# Changes to an antibody Fv against a PIN domain nuclease

The surface covered by this antibody Fv lay on a PIN domain nuclease from a Pseudomonadota toxin-antitoxin system. It took in parts of two helices, together with neighbouring strands and loops, and mixed hydrophobic, polar and charged side chains.

Target sequence: MRLLLDTHCFLWLNGQPEKLGAVSLNACRNPENPLFLSLISLWEIQIKHQLGKLDLKVPWQQMLNVQQAQNDLRILPVSLTHIVQLGQLPMHHGDPFDRMLIAQAQFEGMALVTADAAMGPYDVEVIW

Starting design: VH: EVQLVESGGGVVQPGRSLRLSCAASGFTFSSYYMHWVRQAPGKGPEWVAVIYGNVPFGHSADSVKGRFTISRDNSFNTLYLQMNSLGPEDTAVYYCARPKVPAGKSGSPNNLAFWGQGTLVTVSS VL: QSVLTQPPSVSGAPGQRVTISCTGSSSNIGAGEYVHWYQQLPGRAPKLLIFDNKKRPSGVPDRFSGSKSGTSASLAITGLQTEDEAYYYCQSRDMSLDVLVFGGGTKVTVL

Co-folded model of the target and the binder:
Amino acid sequence: MRLLLDTHCFLWLNGQPEKLGAVSLNACRNPENPLFLSLISLWEIQIKHQLGKLDLKVPWQQMLNVQQAQNDLRILPVSLTHIVQLGQLPMHHGDPFDRMLIAQAQFEGMALVTADAAMGPYDVEVIW
Amino acid sequence: EVQLVESGGGVVQPGRSLRLSCAASGFTFSSYYMHWVRQAPGKGPEWVAVIYGNVPFGHSADSVKGRFTISRDNSFNTLYLQMNSLGPEDTAVYYCARPKVPAGKSGSPNNLAFWGQGTLVTVSS
Amino acid sequence: QSVLTQPPSVSGAPGQRVTISCTGSSSNIGAGEYVHWYQQLPGRAPKLLIFDNKKRPSGVPDRFSGSKSGTSASLAITGLQTEDEAYYYCQSRDMSLDVLVFGGGTKVTVL
Repeated sequence: MRLLLDTHCFLWLNGQPEKLGAVSLNACRNPENPLFLSLISLWEIQIKHQLGKLDLKVPWQQMLNVQQAQNDLRILPVSLTHIVQLGQLPMHHGDPFDRMLIAQAQFEGMALVTADAAMGPYDVEVIW
Repeated sequence: EVQLVESGGGVVQPGRSLRLSCAASGFTFSSYYMHWVRQAPGKGPEWVAVIYGNVPFGHSADSVKGRFTISRDNSFNTLYLQMNSLGPEDTAVYYCARPKVPAGKSGSPNNLAFWGQGTLVTVSS
Repeated sequence: QSVLTQPPSVSGAPGQRVTISCTGSSSNIGAGEYVHWYQQLPGRAPKLLIFDNKKRPSGVPDRFSGSKSGTSASLAITGLQTEDEAYYYCQSRDMSLDVLVFGGGTKVTVL
């Protein structure tokens, strides 16, 4: 199963893996499940860190290196097709980062790793 | 029952044009990405192009870029392939194909769950 | 010029197991992309046999199974039957180019 981390789950996997719960953590550590992080999540982290809304104990670049070594984490770029898919997404909520992740997961056939109940109205597979 | 029926194939000379059609029935056509795939004699399939269901968006393989144009008419449940500047390398059976799930649903449009029976295009002098 | 590499042929006796390899690259299978398999009987269109590496569509017998590791995938046919004699194609997607890519096909012969 191909997995797409939401932003908070990426941060928890690096610093607070107990917050993921057993199902999500086991899924992320299973080598049969290719693990992805979107460039959208890195953009969100960079923005929120610069605005003082997110405290990072280590640079996010170092978090990527660790997850690449431990879980073979792969970066999912943003494509034109992902943006077209976003235009088909119902307007259930306004978070542009979440909405792009949902569109990417739909197009790519990925399950989102997220605890966010706001994902419930969307037709996307969720692991939690 | 999902049905896909291609038509418009034939024998044409190099440099000429041909337009293929694919008539779709048994599903909500506008909800699905649609594909063209071709298969040259004795070879494996080659992906040609894809078009999105309800927006004017698609893209094609480099081998046909600038020569072939994929389009659709959702009012008539029909997929098209306009093929210009045909050469001998374009000789193949052309299939239209549909993914397993519709666009915007859980799953990916990157498999080909339903295929038509194909239409033969032969480019020869 | 198939992007994915398959052996040209494999053979087995009725009741035996055969496997078909499918080798890609870091831009498709190795990037974590799904592999799908198609069966093509003579004179017919290809038919989806396996999707998302190992899932079977309704009506496909469980003697067909798929697996994936690294840059490669494999289709296994157990309990080989005479009607399994066909061409088999693997398919994936080049994630950087956003195009579907196919293998050149494997002829399965039942002895």

All structures and binding outcomes here came from computer prediction, and none was measured at the bench. Binder residues are marked HC (heavy chain) or LC (light chain), and unmarked residues belong to the target. Numbering is sequential along each chain. Each round was compared with the parent sequence, meaning the best design up to that point.

Round 1. HC p.Ser106Trp replaced a small CDR-H3 residue that lay against target Asp123 and Val124 and hydrogen-bonded to Asp123 through its backbone. As a result, predicted affinity increased, and the variant became the parent sequence. Tryptophan spread across Met1, Gln106, Gly109, Met110 and Asp123 to Glu125, and hydrogen-bonded to the backbone of Ala105 and Met110. Its broad ring probably filled space that serine had left empty.

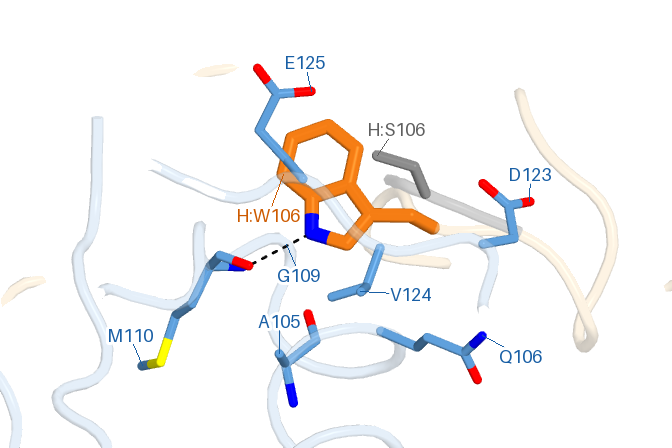
HC p.Ser106Trp near target Ala105, Met110 and Asp123 to Glu125, with the old side chain gray, the new one orange and target residues blue. Throughout, dashed lines are the polar contacts of just the one model drawn; the text follows the consensus of the predictions, so the two can differ.

Round 2. HC p.Trp106Asp exchanged that ring, which reached from target Met110 to Glu125, for a short acid. The predicted binding verdict was that the variant had worsened, and it was dropped. Aspartate still touched Asp123 to Glu125 but no longer reached Gly109 or Met110. Lost surface and repulsion from Asp123 and Glu125 probably both counted against it.

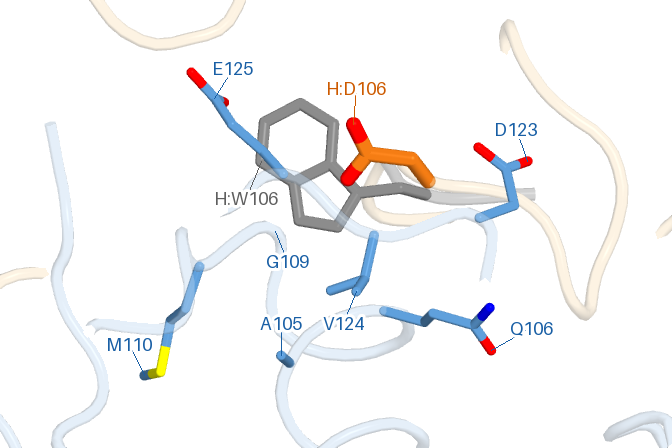
HC p.Trp106Asp near target Met110, Asp123 and Glu125.

Round 3. HC p.Trp106Ser + LC p.Met95Phe changed the same tryptophan and a CDR-L3 methionine that grazed target Arg2, Phe36, Leu76 and Glu108. What the pair produced was weaker predicted binding, so the parent sequence stayed. Phenylalanine settled against Phe36, Leu76 and Pro77, while serine contacted only Asp123. Given round 1, losing the tryptophan was the likelier cause.

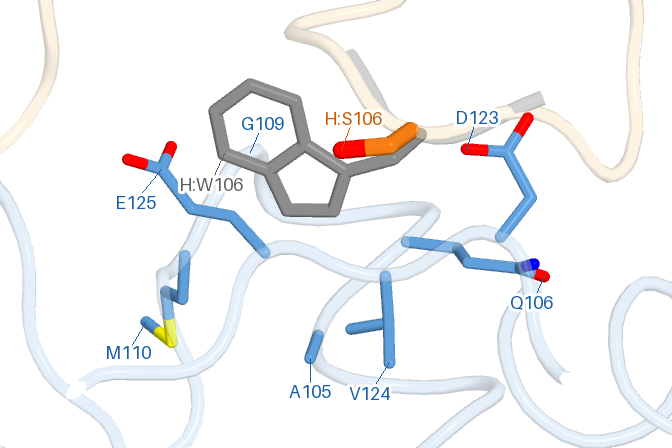
HC p.Trp106Ser near target Met110, Asp123 and Val124.

Round 4. LC p.Glu33Gln removed the charge from a CDR-L1 residue that formed a salt bridge with target Arg2 while sitting near the like-charged Glu108. The modelled interaction lost a great deal of strength, and the change was discarded. Glutamine hydrogen-bonded to Glu108, but the salt bridge vanished and neighbouring LC Tyr34 lost contacts. Attraction to Arg2 apparently outweighed any repulsion from Glu108.

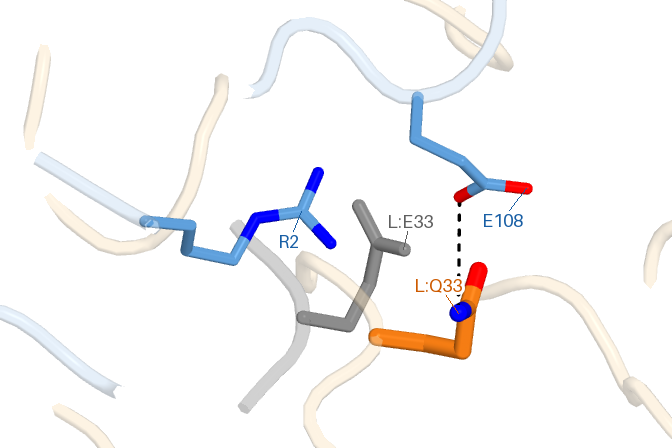
LC p.Glu33Gln near target Arg2 and Glu108.

Round 5. HC p.Asn110Gly removed a CDR-H3 side chain that only brushed target Phe107. Predicted affinity decreased as a result, and asparagine was retained. Glycine made no stable contact, and LC Tyr34 lost its hydrogen bonds to the backbone of Arg2 and Gly109. The flexibility of glycine may have unsettled the loop and its neighbours.

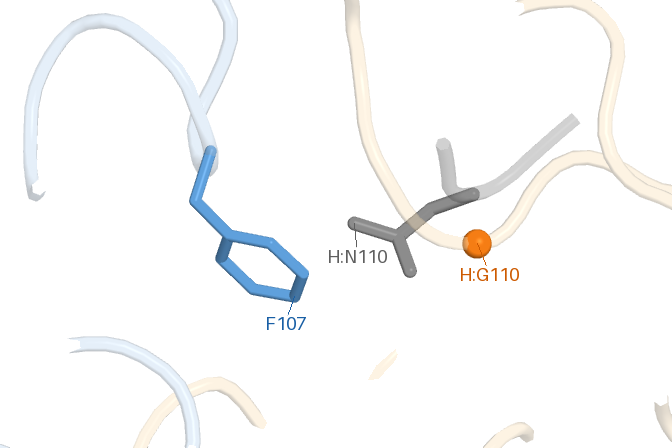
HC p.Asn110Gly near target Phe107.

Round 6. HC p.Ser108Arg put a long, positive side chain where serine had skimmed target Gln106 to Gly109. The computed verdict was much worsened binding, leaving the parent sequence unchanged. Arginine made only glancing contacts, with no salt bridge to Glu108, and LC Tyr34 again lost its hydrogen bonds to the target backbone. The site may have been too cramped for it.

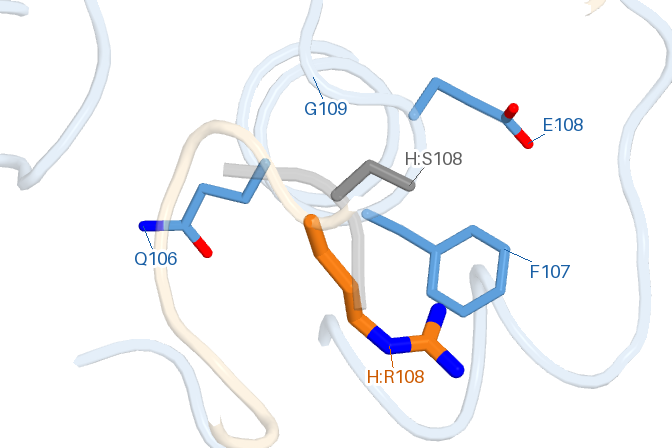
HC p.Ser108Arg near target Gln106, Phe107, Glu108 and Gly109.

Round 7. HC p.Pro109Lys replaced a CDR-H3 proline that rested on target Phe107. This produced tighter predicted binding and was carried forward. Lysine kept the Phe107 contact, hydrogen-bonded to the backbone of Gln106, and paired its own backbone with that of Phe107. Proline lacks a backbone NH, so replacing it plausibly allowed that pairing, although a few contacts elsewhere were lost.

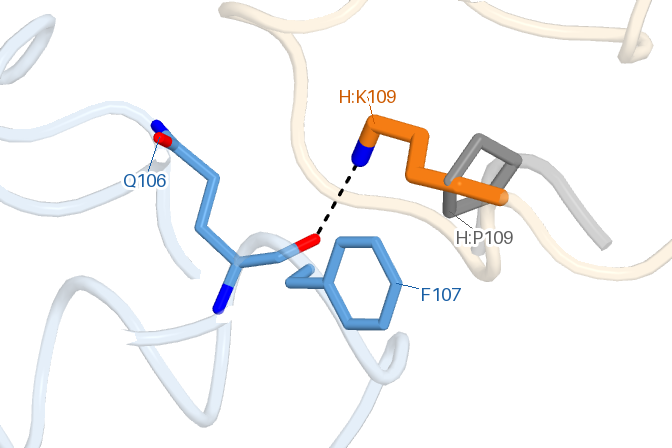
HC p.Pro109Lys near target Gln106 and Phe107.

Round 8. HC p.Tyr33Gln + LC p.Arg93Tyr altered a CDR-H1 tyrosine that hydrogen-bonded to target Gln85 and leaned on Phe107, and a CDR-L3 arginine salt-bridged to Glu108. The variant's predicted interaction was far weaker than that of the parent sequence, and it was set aside. Glutamine kept the Phe107 contact without the Gln85 bond, and the new tyrosine found no lasting partner. Either loss could have been responsible.

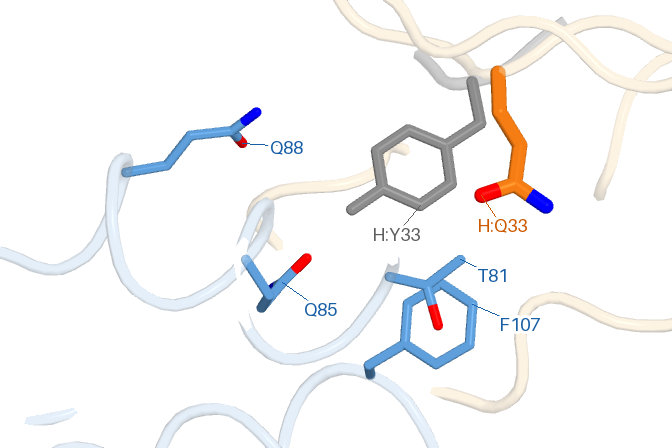
HC p.Tyr33Gln near target Thr81, Gln85, Gln88 and Phe107.

Round 9. HC p.Tyr33Lys + HC p.Lys109Asn changed the tyrosine at target Gln85 and Phe107 together with the lysine bonded to the backbone of Gln106 and Phe107. As a result, predicted affinity fell sharply, and neither change was kept. HC Lys33 made no stable contact, HC Asn109 only grazed the target, and HC Gly104 and HC Gly107 lost their bonds to Gln106. The grip on this helix seemed to loosen, but the two effects could not be separated.

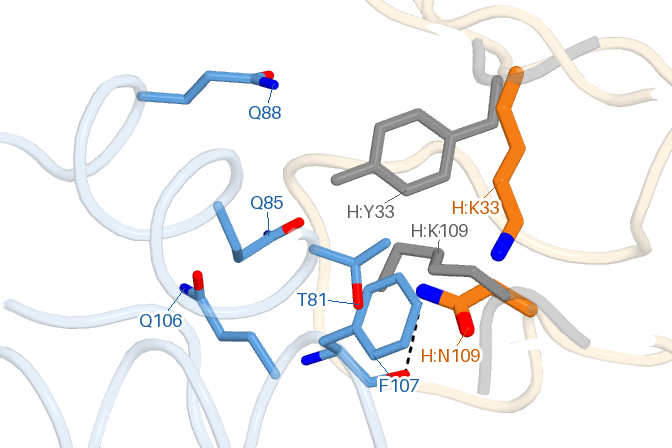
HC p.Tyr33Lys + HC p.Lys109Asn near target Gln85, Gln106 and Phe107.

Round 10. LC p.Tyr34His shortened a CDR-L1 aromatic residue that lay along target Arg2 and hydrogen-bonded to the backbone of Gly109. The verdict on modelled binding was roughly steady, and tyrosine stayed. Histidine also lay along Arg2 and hydrogen-bonded to it, perhaps offsetting the lost Gly109 bond.

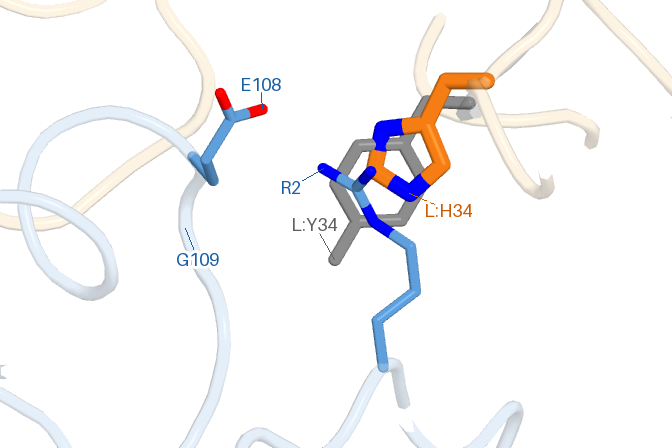
LC p.Tyr34His near target Arg2, Glu108 and Gly109.

Round 11. LC p.Met95Phe + LC p.Asp98Gln changed CDR-L3 residues that touched target Phe36 and hydrogen-bonded to Thr81, respectively. Together they left predicted binding essentially unaltered and were not adopted. Phenylalanine extended the contact to Leu76 and Pro77, while glutamine bonded to Ser79 instead of Thr81. Either both changes mattered little or their effects cancelled.

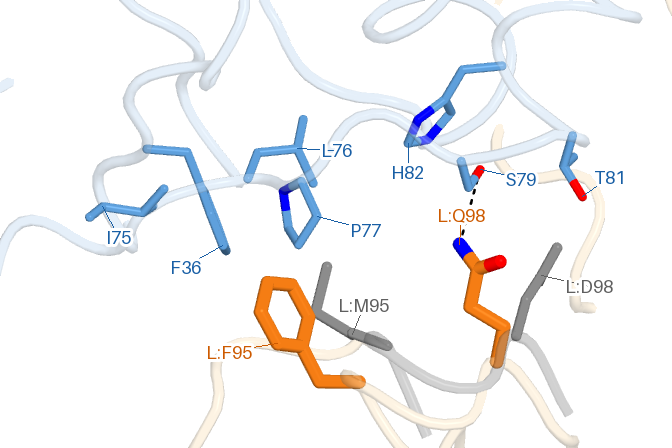
LC p.Met95Phe + LC p.Asp98Gln near target Phe36, Leu76, Pro77, Ser79 and Thr81.

Round 12. HC p.Trp106Tyr substituted another aromatic residue for the tryptophan, which covered target Gly109, Met110 and Asp123 to Glu125 and bonded to the backbone of Ala105 and Met110. The modelled interaction kept about the strength of the parent sequence, which remained in place. Tyrosine covered much the same patch and bonded to the Gly109 backbone. Unlike serine and aspartate, both rings were apparently large enough to span the site.

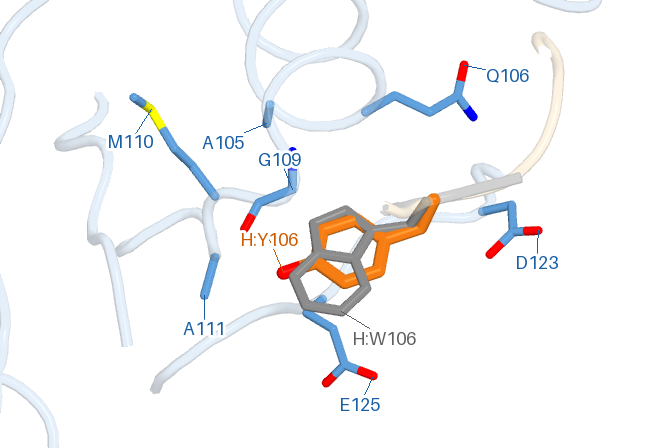
HC p.Trp106Tyr near target Ala105, Gly109, Met110, Asp123 and Glu125.

Round 13. LC p.Glu33Asp + LC p.Asp98Glu shortened the acid paired with target Arg2 and lengthened the one bonded to Thr81. Predicted affinity roughly held, and the pair was not carried forward. LC Asp33 preserved the salt bridge, whereas LC Glu98 only brushed Ser79 and Thr81. Taken with round 4, this suggested that charge mattered more than length opposite Arg2.

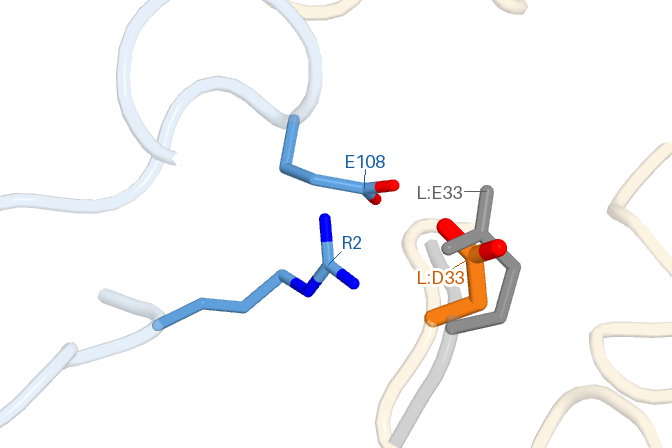
LC p.Glu33Asp near target Arg2 and Glu108.

Round 14. HC p.Phe57Ile + LC p.Ala31Met replaced a CDR-H2 phenylalanine that by then had no stable target contact and a CDR-L1 alanine that skimmed Phe36 and Arg74. The computed verdict was improved binding, and both changes entered the parent sequence. Isoleucine nestled against Leu80 and Val84, and the methionine backbone hydrogen-bonded to Arg74. A better hydrophobic fit or a better-seated CDR-L1 could explain the gain, as neither change was tried alone.

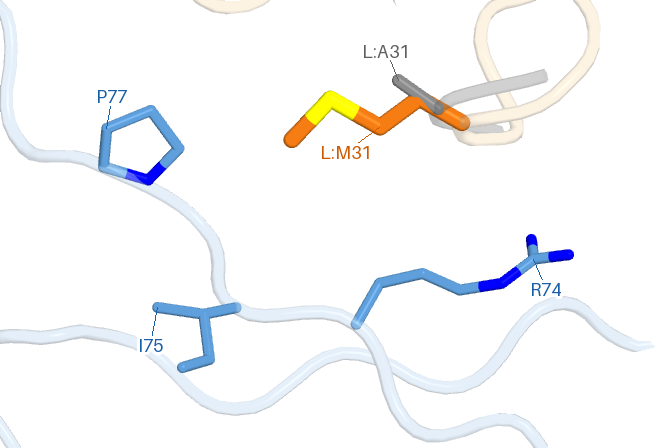
LC p.Ala31Met near target Arg74, Ile75 and Pro77.

Round 15. LC p.Arg93Thr replaced the arginine that formed a salt bridge with target Glu108 while lying near the like-charged Arg2. What it produced was far weaker predicted binding, so arginine stayed. Threonine made no lasting contact, and HC Trp106 and HC Lys109 lost their bonds to the backbone of Ala105 and Gln106, respectively. Like the tyrosine of round 8, it left Glu108 without this partner, which pointed to the salt bridge as an anchor.

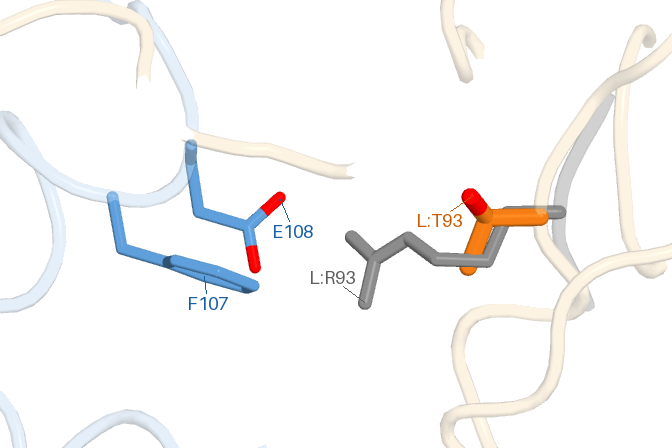
LC p.Arg93Thr near target Phe107 and Glu108.

Round 16. HC p.Lys105Glu reversed the charge of a CDR-H3 residue that, in this parent sequence, only grazed target Gln106 and Asp123. The interaction was predicted to keep about the same strength, and lysine was retained. Glutamate touched the same residues just as lightly, so the position was probably too loosely engaged for charge to matter.

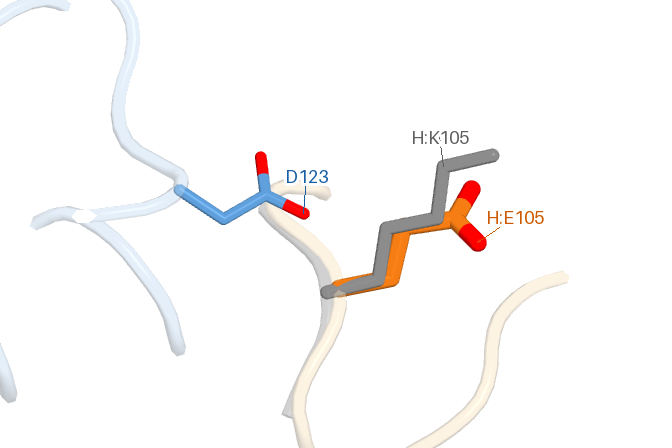
HC p.Lys105Glu near target Asp123.

Round 17. HC p.Tyr52Met changed a CDR-H2 tyrosine that hydrogen-bonded to target Thr81 and lay against Thr81 and Val84. As a result, predicted affinity increased, and the change was kept. Methionine gave up Thr81 and rested on Val84 and Gln88, while HC Tyr33 gained contact with Val84 and HC Ala103 with Gln88. The flexible hydrophobic side chain may have let the heavy chain fit this helix more closely.

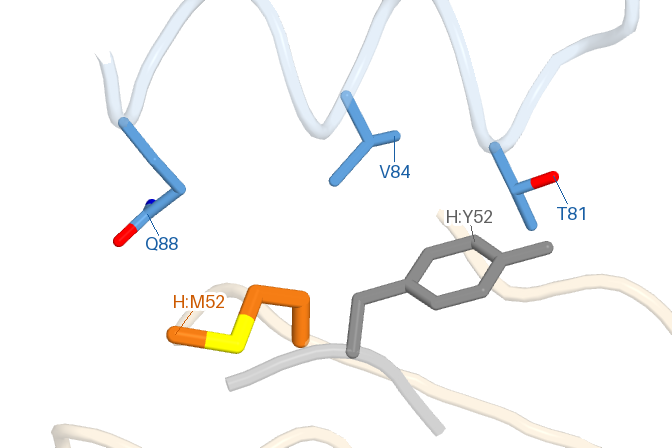
HC p.Tyr52Met near target Thr81, Val84 and Gln88.

The best design overall carried HC p.Tyr52Met + HC p.Phe57Ile + HC p.Ser106Trp + HC p.Pro109Lys + LC p.Ala31Met. It was predicted to bind far better than the starting design, and its interface was modelled with confidence, although HC Ile57 no longer showed a clear contact.

Final design: VH: EVQLVESGGGVVQPGRSLRLSCAASGFTFSSYYMHWVRQAPGKGPEWVAVIMGNVPIGHSADSVKGRFTISRDNSFNTLYLQMNSLGPEDTAVYYCARPKVPAGKWGSKNNLAFWGQGTLVTVSS VL: QSVLTQPPSVSGAPGQRVTISCTGSSSNIGMGEYVHWYQQLPGRAPKLLIFDNKKRPSGVPDRFSGSKSGTSASLAITGLQTEDEAYYYCQSRDMSLDVLVFGGGTKVTVL

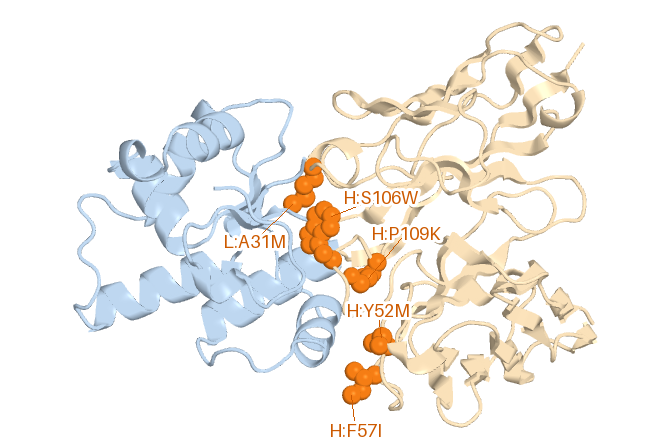
The final complex, with the target pale blue, the binder pale orange and side chains that differ from the start as orange spheres.

Against this target, the predictions favored a large aromatic residue, tryptophan or tyrosine, at HC 106 to span Gly109, Met110 and Asp123 to Glu125. They favored lysine over proline at HC 109, beside the backbone of Gln106 and Phe107, and methionine at HC 52 against Val84 and Gln88. On the light chain they favored an acid at LC 33 for Arg2, arginine at LC 93 for Glu108, and tyrosine or histidine at LC 34. Tyrosine at HC 33, meeting Gln85 and Phe107, looked worth keeping, though it was only changed in pairs, and HC Ile57 and LC Met31 were likewise supported only together. HC 105, LC 95 and LC 98 appeared more tolerant. The predictions argued against serine or aspartate at HC 106, arginine at HC 108, glycine at HC 110, and above all the loss of either light-chain salt bridge.